Engineer: The target is an HPt domain-containing protein from Paracoccaceae, possibly just one domain of it, and the binder is a nanobody.

Target sequence: MTESWAQAIIPQFLDLTASRQIEIEIERGNLEAGTDPKHAAREIGKIVHKIAGTAASLGFPGLGAQAQTVESLCHQAAASPARDLDPALKRHLLRALDDLNQELDRVLVTTV

Starting nanobody: EVQLVESGGGLVQAGGSLRLSCVASGINIEHHMVAWYRQPPGNERDWVATITYNVTIYADSVKGRFTVSRDNAKNTLYLQMNSLEPEDTATYYCWDRNVRIWGQGTLVTVSS

Predicted complex (target, then binder):
Amino acid sequence: MTESWAQAIIPQFLDLTASRQIEIEIERGNLEAGTDPKHAAREIGKIVHKIAGTAASLGFPGLGAQAQTVESLCHQAAASPARDLDPALKRHLLRALDDLNQELDRVLVTTV
Amino acid sequence: EVQLVESGGGLVQAGGSLRLSCVASGINIEHHMVAWYRQPPGNERDWVATITYNVTIYADSVKGRFTVSRDNAKNTLYLQMNSLEPEDTATYYCWDRNVRIWGQGTLVTVSS
């Protein structure tokens, strides 16, 4: 933590980030199972958008970059005209979510 | 061998309480995302609650009645269930996201 204002905000950011990780994991389960996968992608996209918006300025640029990658893939998935996701896109999104989860775990373990 | 073992299920009258335990062995669950799910007879497994770090989130159907806690010294996740209703009848499962394993389940039957 390099900034005085960042130190005041970081505990709240971490609690909110842990909540968001739980919500992401619930929707990842739906995505993997094929349960309304476009809806799952839209919900994940909303969550990672919020992470991407604040992570870099609070000292977590790696988390921010991973969140942006997931957001882009979620947009592609939600915009697809087919009722089911393209299998390659689904695989790519699931891998990106796993990478994001590793970074989330790193951030939460390091600062908690 | 990594295992999750649930216990504490049984028959209870509506309005009653039960406390379920999930004991982990072969892994330390202190910093893991761990969850309770339940499967009502003849139905799909439903999410109940998840804990990660200092954050716990509950399904709407159980908020205010169920409480998740973790005892790190015993490597155990708990589910305190109060004000039980017949619709809470289900097999309850413990799940650890970080190693992606399920317990065997423990049956809760709530009689009217």
């Amino acid at each position: 933590m390099t900034e005085s204002w960042a130190q005041a905000i970081i505990p709240q950011f971490l609690d909110l980030t842990a909540s968001r990780q739980i919500e992401i994991e619930i929707e990842r389960g739906n995505l993997e199972a094929g349960t309304d996968p476009k809806h799952a992608a839209r919900e994940i996209g909303k969550i990672v958008h919020k992470i991407a918006g604040t992570a870099a300025s609070l000292g977590f640029p790696g988390l921010g970059a991973q969140a942006q990658t997931v957001e882009s893939l979620c947009h592609q998935a939600a915009a697809s005209p087919a009722r089911d996701l393209d299998p390659a896109l689904k695989r790519h999104l699931l891998r990106a979510l796993d990478d994001l989860n590793q970074e989330l775990d790193r951030v939460l373990v390091t600062t908690v | 061998e990594v295992q999750l073992v649930e216990s504490g299920g049984g028959l209870v009258q509506a309005g009653g309480s039960l406390r379920l335990s999930c004991v982990a062995s072969g892994i330390n669950i202190e910093h893991h995302m761990v969850a309770w799910y339940r499967q009502p007879p003849g139905n799909e497994r439903d999410w109940v609650a998840t804990i990660t770090y200092n954050v716990t989130i509950y399904a709407d159907s159980v908020k205010g009645r169920f409480t998740v806690s973790r005892d790190n010294a015993k490597n155990t996740l708990y589910l305190q269930m109060n004000s039980l209703e017949p619709e809470d009848t289900a097999t309850y499962y413990c799940w650890d996201r970080n190693v992606r394993i399920w317990g065997q389940g423990t049956l809760v039957t709530v009689s009217s």

What does the site look like?

Analyst: It is a helical surface where the target's Ala18, Ile22, Ile26 and Leu108 lie among acidic residues, including Asp15, Glu25, Asp98 and Asp105. The binder meets it mainly with CDR2, helped by Met33 in CDR1, framework Trp47, and Arg97 and Arg100 in CDR3. Numbering is sequential along each chain, not an antibody scheme. All structures and binding effects here are computed, not measured in a laboratory.

Engineer: Would a variant with threonine 52 to serine and tyrosine 53 to arginine, both in CDR2, beat the starting design?

Analyst: Most likely, by the predictions, and it becomes the template. Tyr53 lay against the target's Leu108 and Val112, whereas Arg53 reaches Leu14 and Ala18 and forms a salt bridge with Asp15. Ser52 keeps target Ile22 but loses Ala18. The charge pair plausibly helps, though neither mutation is tested alone.

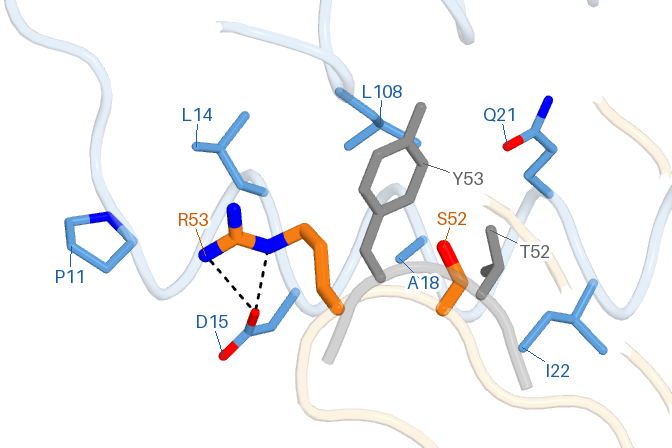
Tyrosine 53 to arginine and threonine 52 to serine, with old side chains gray, new ones orange, and target residues including Asp15 and Ile22 blue. Dashes in these pictures mark polar contacts in a single prediction; the text counts only contacts that most of the models share.

Engineer: Is binding diminished by methionine 33 to isoleucine with arginine 53 to histidine?

Analyst: Yes, greatly, in the model, which cannot place this variant with confidence. Met33 rested on the target's Gln21, Ile22 and Glu25. Branched isoleucine may fit there poorly, and short, mostly neutral histidine is unlikely to keep the bridge to target Asp15.

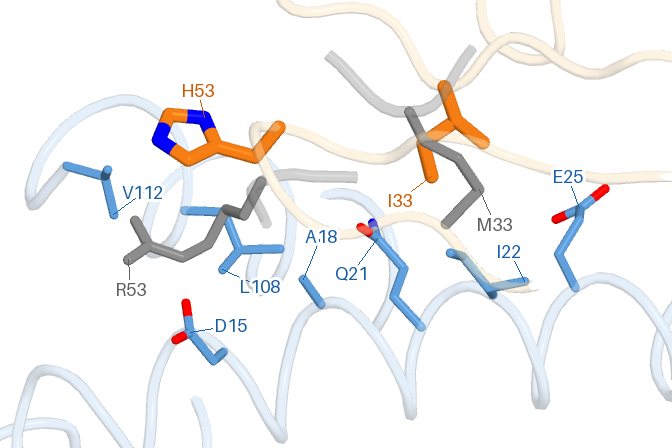
Arginine 53 to histidine and methionine 33 to isoleucine, near target Asp15, Ile22 and Glu25.

Engineer: In CDR3, do arginine 97 to tyrosine and asparagine 98 to tyrosine push affinity up or down?

Analyst: Far down, as predicted. Tyr97 still touches target Glu25 but loses Asn101 and the salt bridge to Asp105. Tyr98 lies more fully against target Asp105 and Val109, but apparently cannot replace the lost charge.

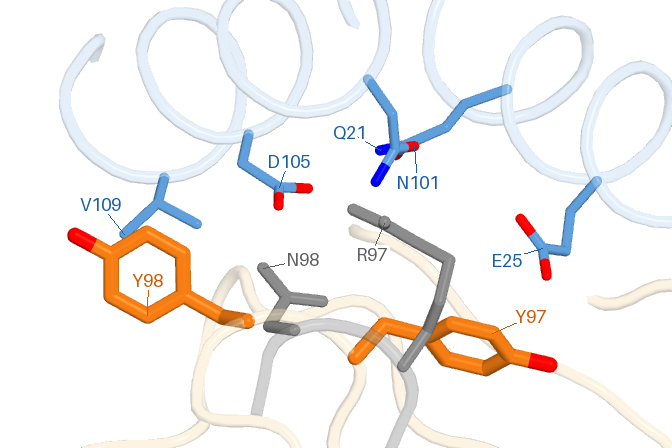
Tyrosine replacing arginine 97 and asparagine 98, near target Glu25, Asn101 and Asp105.

Engineer: Do asparagine 54 to arginine and isoleucine 57 to lysine improve complementarity?

Analyst: Yes, predicted binding improves, and this is the new template. Arg54 turns a hydrogen bond with target Asp15 into a salt bridge and touches Leu14, Ala18 and Leu108. Lys57 retains target Ile22 while adding a hydrogen bond to Ser19 and a salt bridge to Glu23. Both charges suit an acidic surface, but the pose also shifts, moving Arg53 to target Val109, so credit is hard to assign.

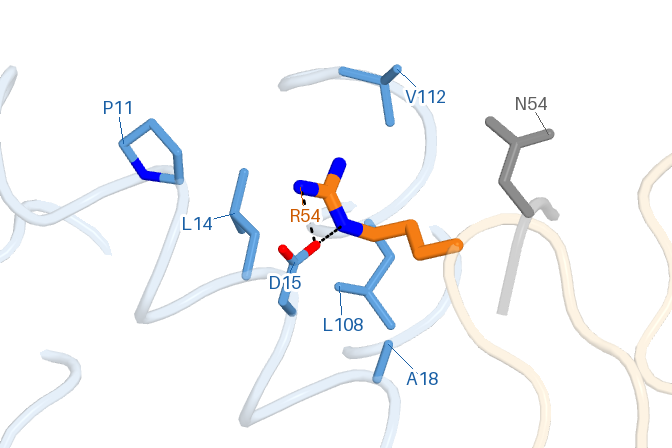
Asparagine 54 to arginine near target Leu14, Asp15 and Ala18, with the old binder laid onto the new pose.

Engineer: Would serine 52 to aspartate, tryptophan 95 to leucine and arginine 100 to aspartate disrupt binding?

Analyst: Yes, severe disruption is predicted, with no reliable pose. Ser52 only grazed target Ile22, Trp95 hydrogen-bonded to Glu25, and Arg100 paired with Asp98. Two added carboxylates may be unwelcome here, especially one beside a hydrophobic residue.

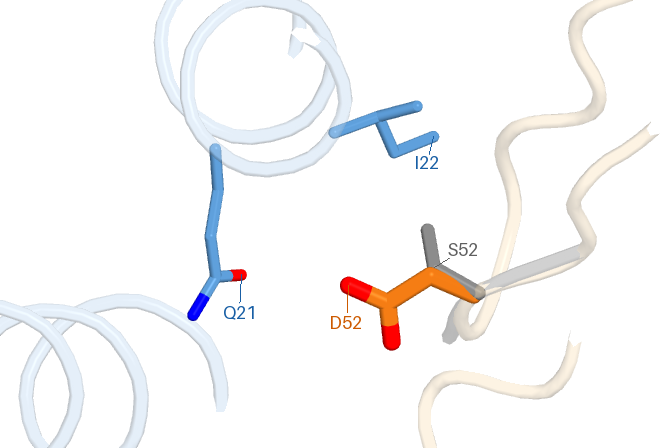
Serine 52 to aspartate near target Gln21 and Ile22, with the variant laid onto the earlier pose.

Engineer: Would arginine 53 to valine, valine 55 to tryptophan and lysine 57 to asparagine outdo the template?

Analyst: Probably not; the variant is predicted to fall far short, and its position is uncertain. It gives up two positive charges, including the partner of target Glu23. Tryptophan may also be too bulky where Val55 met target Ala18.

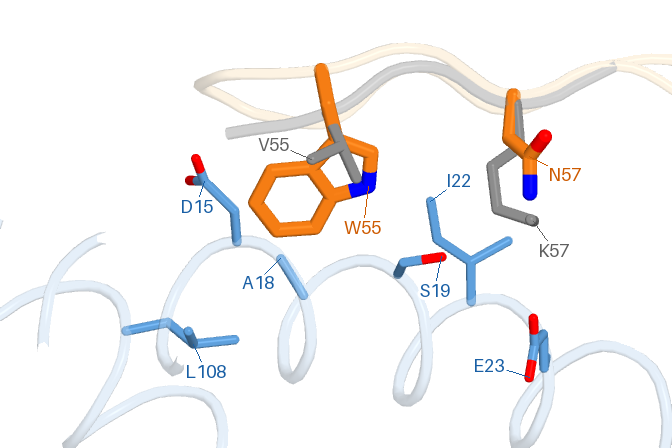
Valine 55 to tryptophan and lysine 57 to asparagine near target Ala18 and Glu23, with the variant laid onto the earlier pose.

Engineer: Is binding diminished by histidine 31 to asparagine, serine 52 to leucine and asparagine 98 to lysine?

Analyst: No, it is predicted to be enhanced, and all three carry into the template. Where serine hardly reached target Ile22, Leu52 nestles among Ala18, Gln21, Ile22 and Leu108, plausibly filling a largely hydrophobic gap. Lys98 turns a glancing contact with target Asp105 into a salt bridge. Position 31 has no stable contact either way.

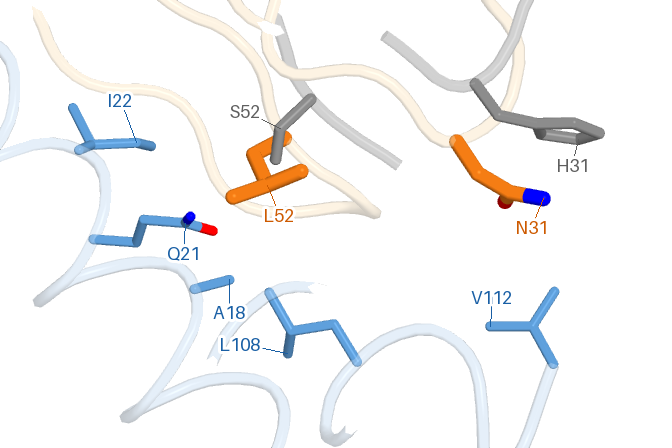
Serine 52 to leucine and histidine 31 to asparagine, with target Ala18, Gln21, Ile22 and Leu108.

Engineer: Which way do threonine 50 to aspartate and arginine 100 to methionine move affinity?

Analyst: Sharply down, the model says. Asp50 still meets target Ile22, probably a costly place for a charge. Met100 loses the bridge to target Asp98, along with arginine's uncomfortable proximity to Arg28. Leu52 also slips off target Leu108.

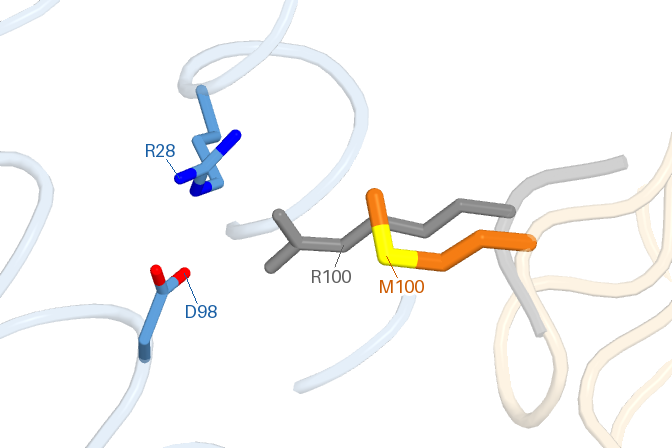
Arginine 100 to methionine, near target Arg28 and Asp98.

Engineer: Is the fit better with arginine 53 to tyrosine, valine 55 to glycine and arginine 97 to leucine?

Analyst: No, predicted binding is much worse, and no trustworthy pose emerges. In the template, Arg53 lies on target Leu14 and Leu108, Val55 covers Asp15, Ala18, Ser19 and Ile22, and Arg97 pairs with Asp105. Losing both charge and packing may explain it.

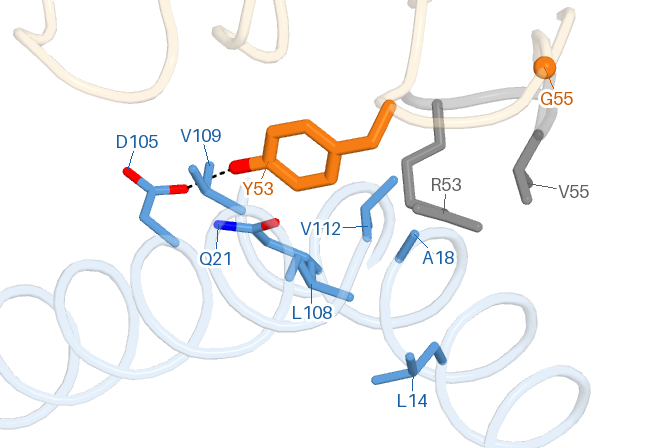
Arginine 53 to tyrosine and valine 55 to glycine, near target Leu14, Ala18 and Leu108.

Engineer: Would valine 55 to isoleucine with arginine 97 to lysine disturb binding?

Analyst: Yes, it is predicted to weaken. Ile55 keeps valine's contacts. Lys97 keeps target Glu25 and the Asp105 bridge but loses Asn101, hinting that arginine's reach and broad tip matter beyond its charge.

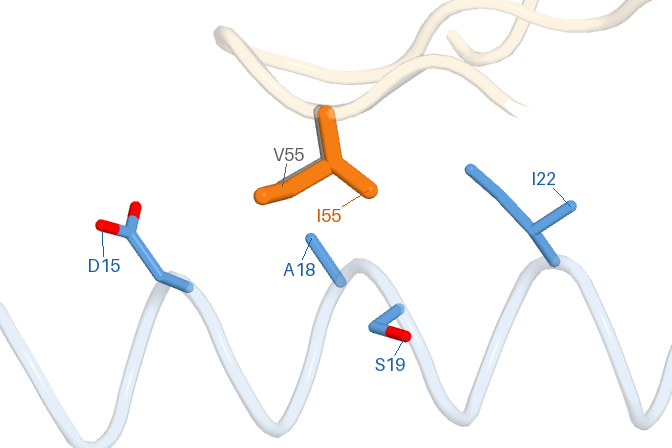
Valine 55 to isoleucine, with target Asp15, Ala18, Ser19 and Ile22.

Engineer: Would lysine 98 to asparagine, valine 99 to threonine and arginine 100 to lysine beat the template?

Analyst: Probably not; they are predicted to be even, so the template stays. The bridges from binder 98 to target Asp105 and from binder 100 to target Asp98 both vanish, while position 99 has no lasting contact before or after. Those bridges seem dispensable.

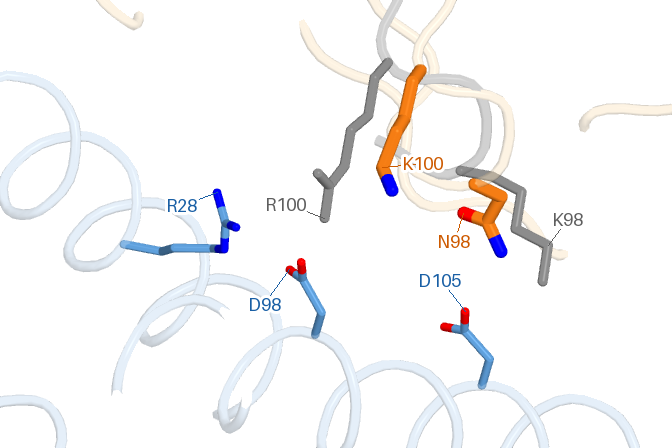
Arginine 100 to lysine and lysine 98 to asparagine, near target Arg28, Asp98 and Asp105.

Engineer: Is binding reduced by arginine 97 to tyrosine with lysine 98 to arginine?

Analyst: Yes, heavily, in the prediction. Arg98 bridges to target Asp105, but Tyr97 retains only Glu25, and Arg100 loses target Asp98. A neighbouring positive charge apparently cannot stand in for Arg97.

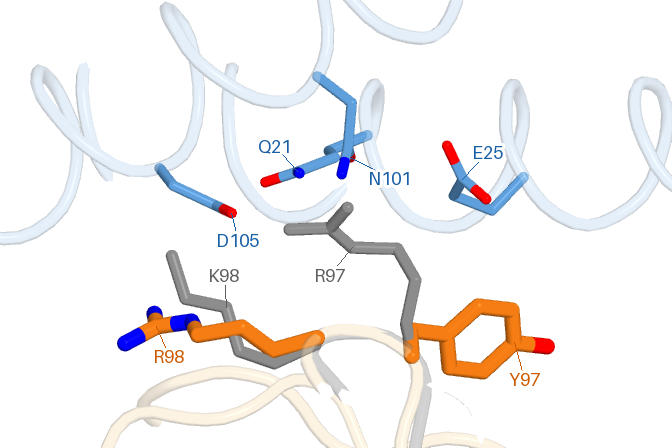
Arginine 97 to tyrosine and lysine 98 to arginine, near target Glu25, Asn101 and Asp105.

Engineer: Does affinity rise or fall with leucine 52 to tyrosine, lysine 57 to glutamate and arginine 100 to lysine?

Analyst: The computed affinity falls. Tyr52 keeps leucine's contacts and adds a hydrogen bond to target Gln21. Glu57 still bonds to target Ser19 but faces Glu23 with a like charge, a plausible cost. Lys100 loses target Asp98 while remaining near Arg28.

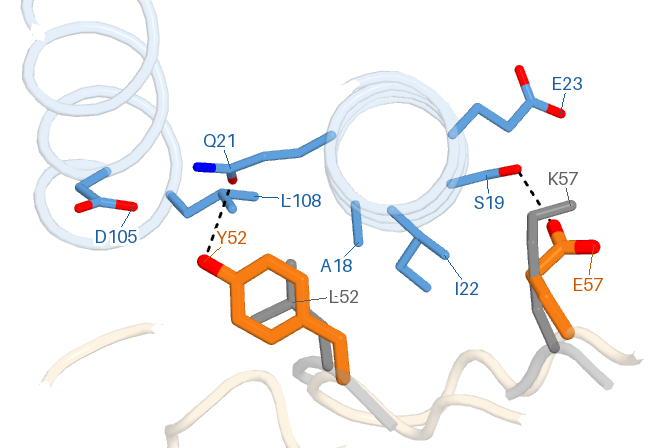
Leucine 52 to tyrosine and lysine 57 to glutamate, near target Ser19, Gln21 and Glu23.

Engineer: Do valine 55 to isoleucine, tryptophan 95 to phenylalanine and arginine 100 to glutamate improve the interface?

Analyst: No, predicted binding is about unchanged, and the template stays. Ile55 packs like valine, while Phe95 and Glu100 make no persistent contact. Arg97 switches from target Asp105 to Glu25 and Asp98, near Arg28, which may compensate. This suggests that the mutations at 97 and 50 were the larger costs when 55 and 100 changed alongside them earlier.

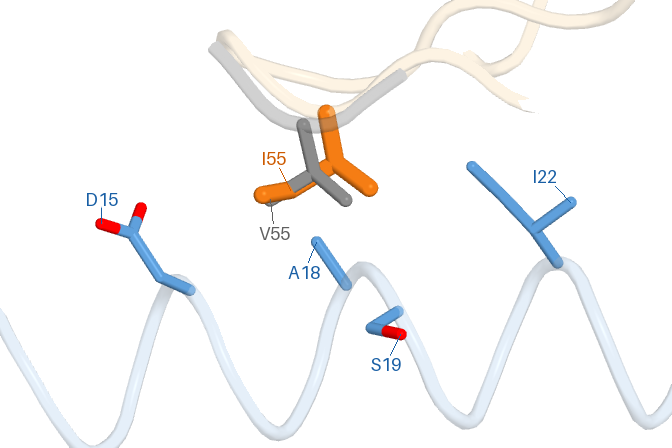
Valine 55 to isoleucine, beside target Asp15, Ala18, Ser19 and Ile22.

Engineer: Would methionine 33 to tyrosine with arginine 97 to histidine disrupt binding?

Analyst: Yes, the model expects weaker binding. Tyr33 keeps methionine's contacts. His97 hydrogen-bonds to target Glu25 and Asp105 but forms no salt bridge, and Lys98 and Arg100 lose theirs too. Hydrogen bonds seem a poor exchange for that charge pairing.

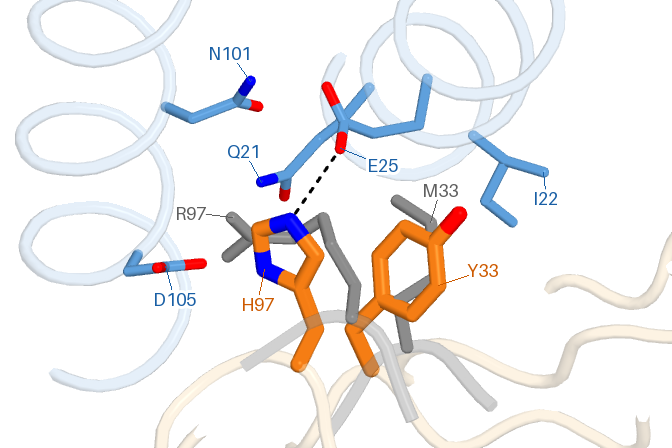
Arginine 97 to histidine and methionine 33 to tyrosine, near target Ile22, Glu25 and Asp105.

Engineer: Would leucine 52 to methionine, arginine 54 to lysine and arginine 100 to lysine surpass the template?

Analyst: Probably not; the variant is predicted to fall short. Lys54 preserves the bridge to target Asp15, but Met52 loses Gln21, Val55 loses Ala18, and Lys100 disengages. Looser CDR2 packing may be responsible.

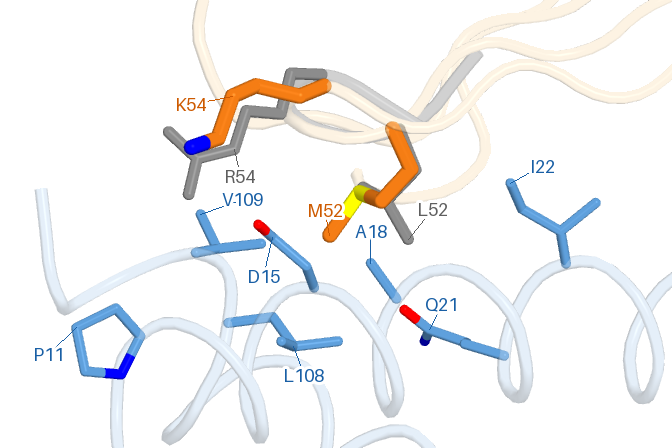
Leucine 52 to methionine and arginine 54 to lysine, near target Asp15, Ala18 and Gln21.

Engineer: Is binding diminished by leucine 52 to glycine, valine 55 to leucine and lysine 98 to asparagine?

Analyst: Yes, a large drop is predicted. Gly52 abandons all of leucine's packing, Leu55 loses target Asp15, and Asn98 loses Asp105. Since Asn98 was tolerated earlier, the CDR2 mutations, particularly the emptied space at 52, are likelier causes.

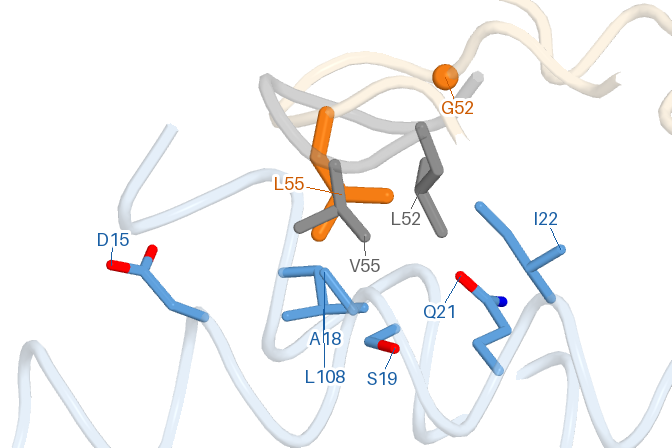
Valine 55 to leucine and leucine 52 to glycine, near target Ala18, Ile22 and Leu108.

Engineer: Do asparagine 31 to methionine and arginine 97 to histidine move affinity up or down?

Analyst: Down, by the prediction. Met31 gains contact with target Val109 and Val112. His97 keeps target Asn101 and hydrogen-bonds to Glu25, but loses the Asp105 bridge, which seems to outweigh the added packing.

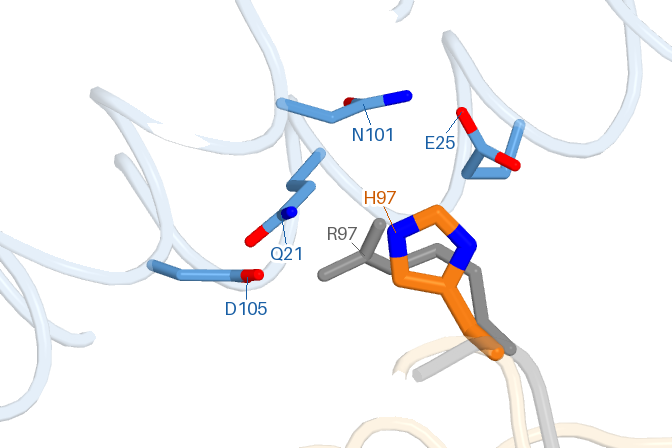
Arginine 97 to histidine, near target Glu25, Asn101 and Asp105.

Engineer: Which design comes out best overall?

Analyst: The template carrying Asn31, Leu52, Arg53, Arg54, Lys57 and Lys98. It is predicted to bind far better than the start, with a confidently modelled interface.

Final sequence: EVQLVESGGGLVQAGGSLRLSCVASGINIENHMVAWYRQPPGNERDWVATILRRVTKYADSVKGRFTVSRDNAKNTLYLQMNSLEPEDTATYYCWDRKVRIWGQGTLVTVSS

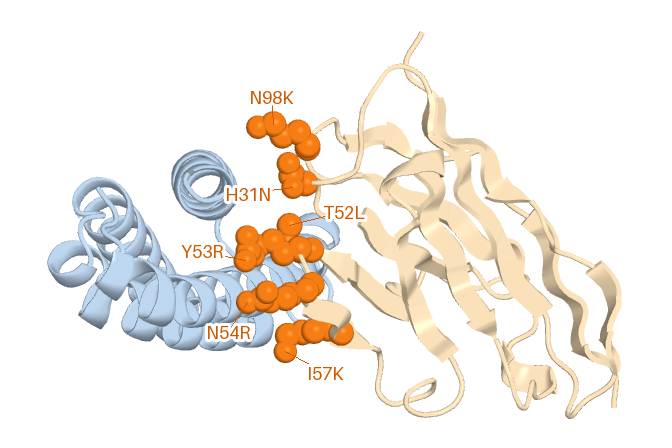
The final complex, with the target pale blue, the binder pale orange, and side chains that differ from the start as orange spheres.

Engineer: So what does this target want from a binder?

Analyst: The predictions favor a snug, largely hydrophobic centre ringed by positive charges, though the mutations came in groups, so individual roles are inferred. Binder Leu52 and Val55 cover target Ala18 and Ile22, supported by Met33, Trp47 and Thr50, while Arg53 lies along target Leu14 and Leu108. Around them, binder Arg54 pairs with target Asp15, Lys57 with Glu23, and Arg97 with Asp105. Every variant replacing Arg97 fares worse, even with lysine.

Binder positions 98 to 100 look more forgiving, as do isoleucine at 55 and phenylalanine at 95. The predictions argue against acidic side chains at 50, 52 or 57, glycine at 52 or 55, great bulk at 55, and trading away the arginines at 53 and 97.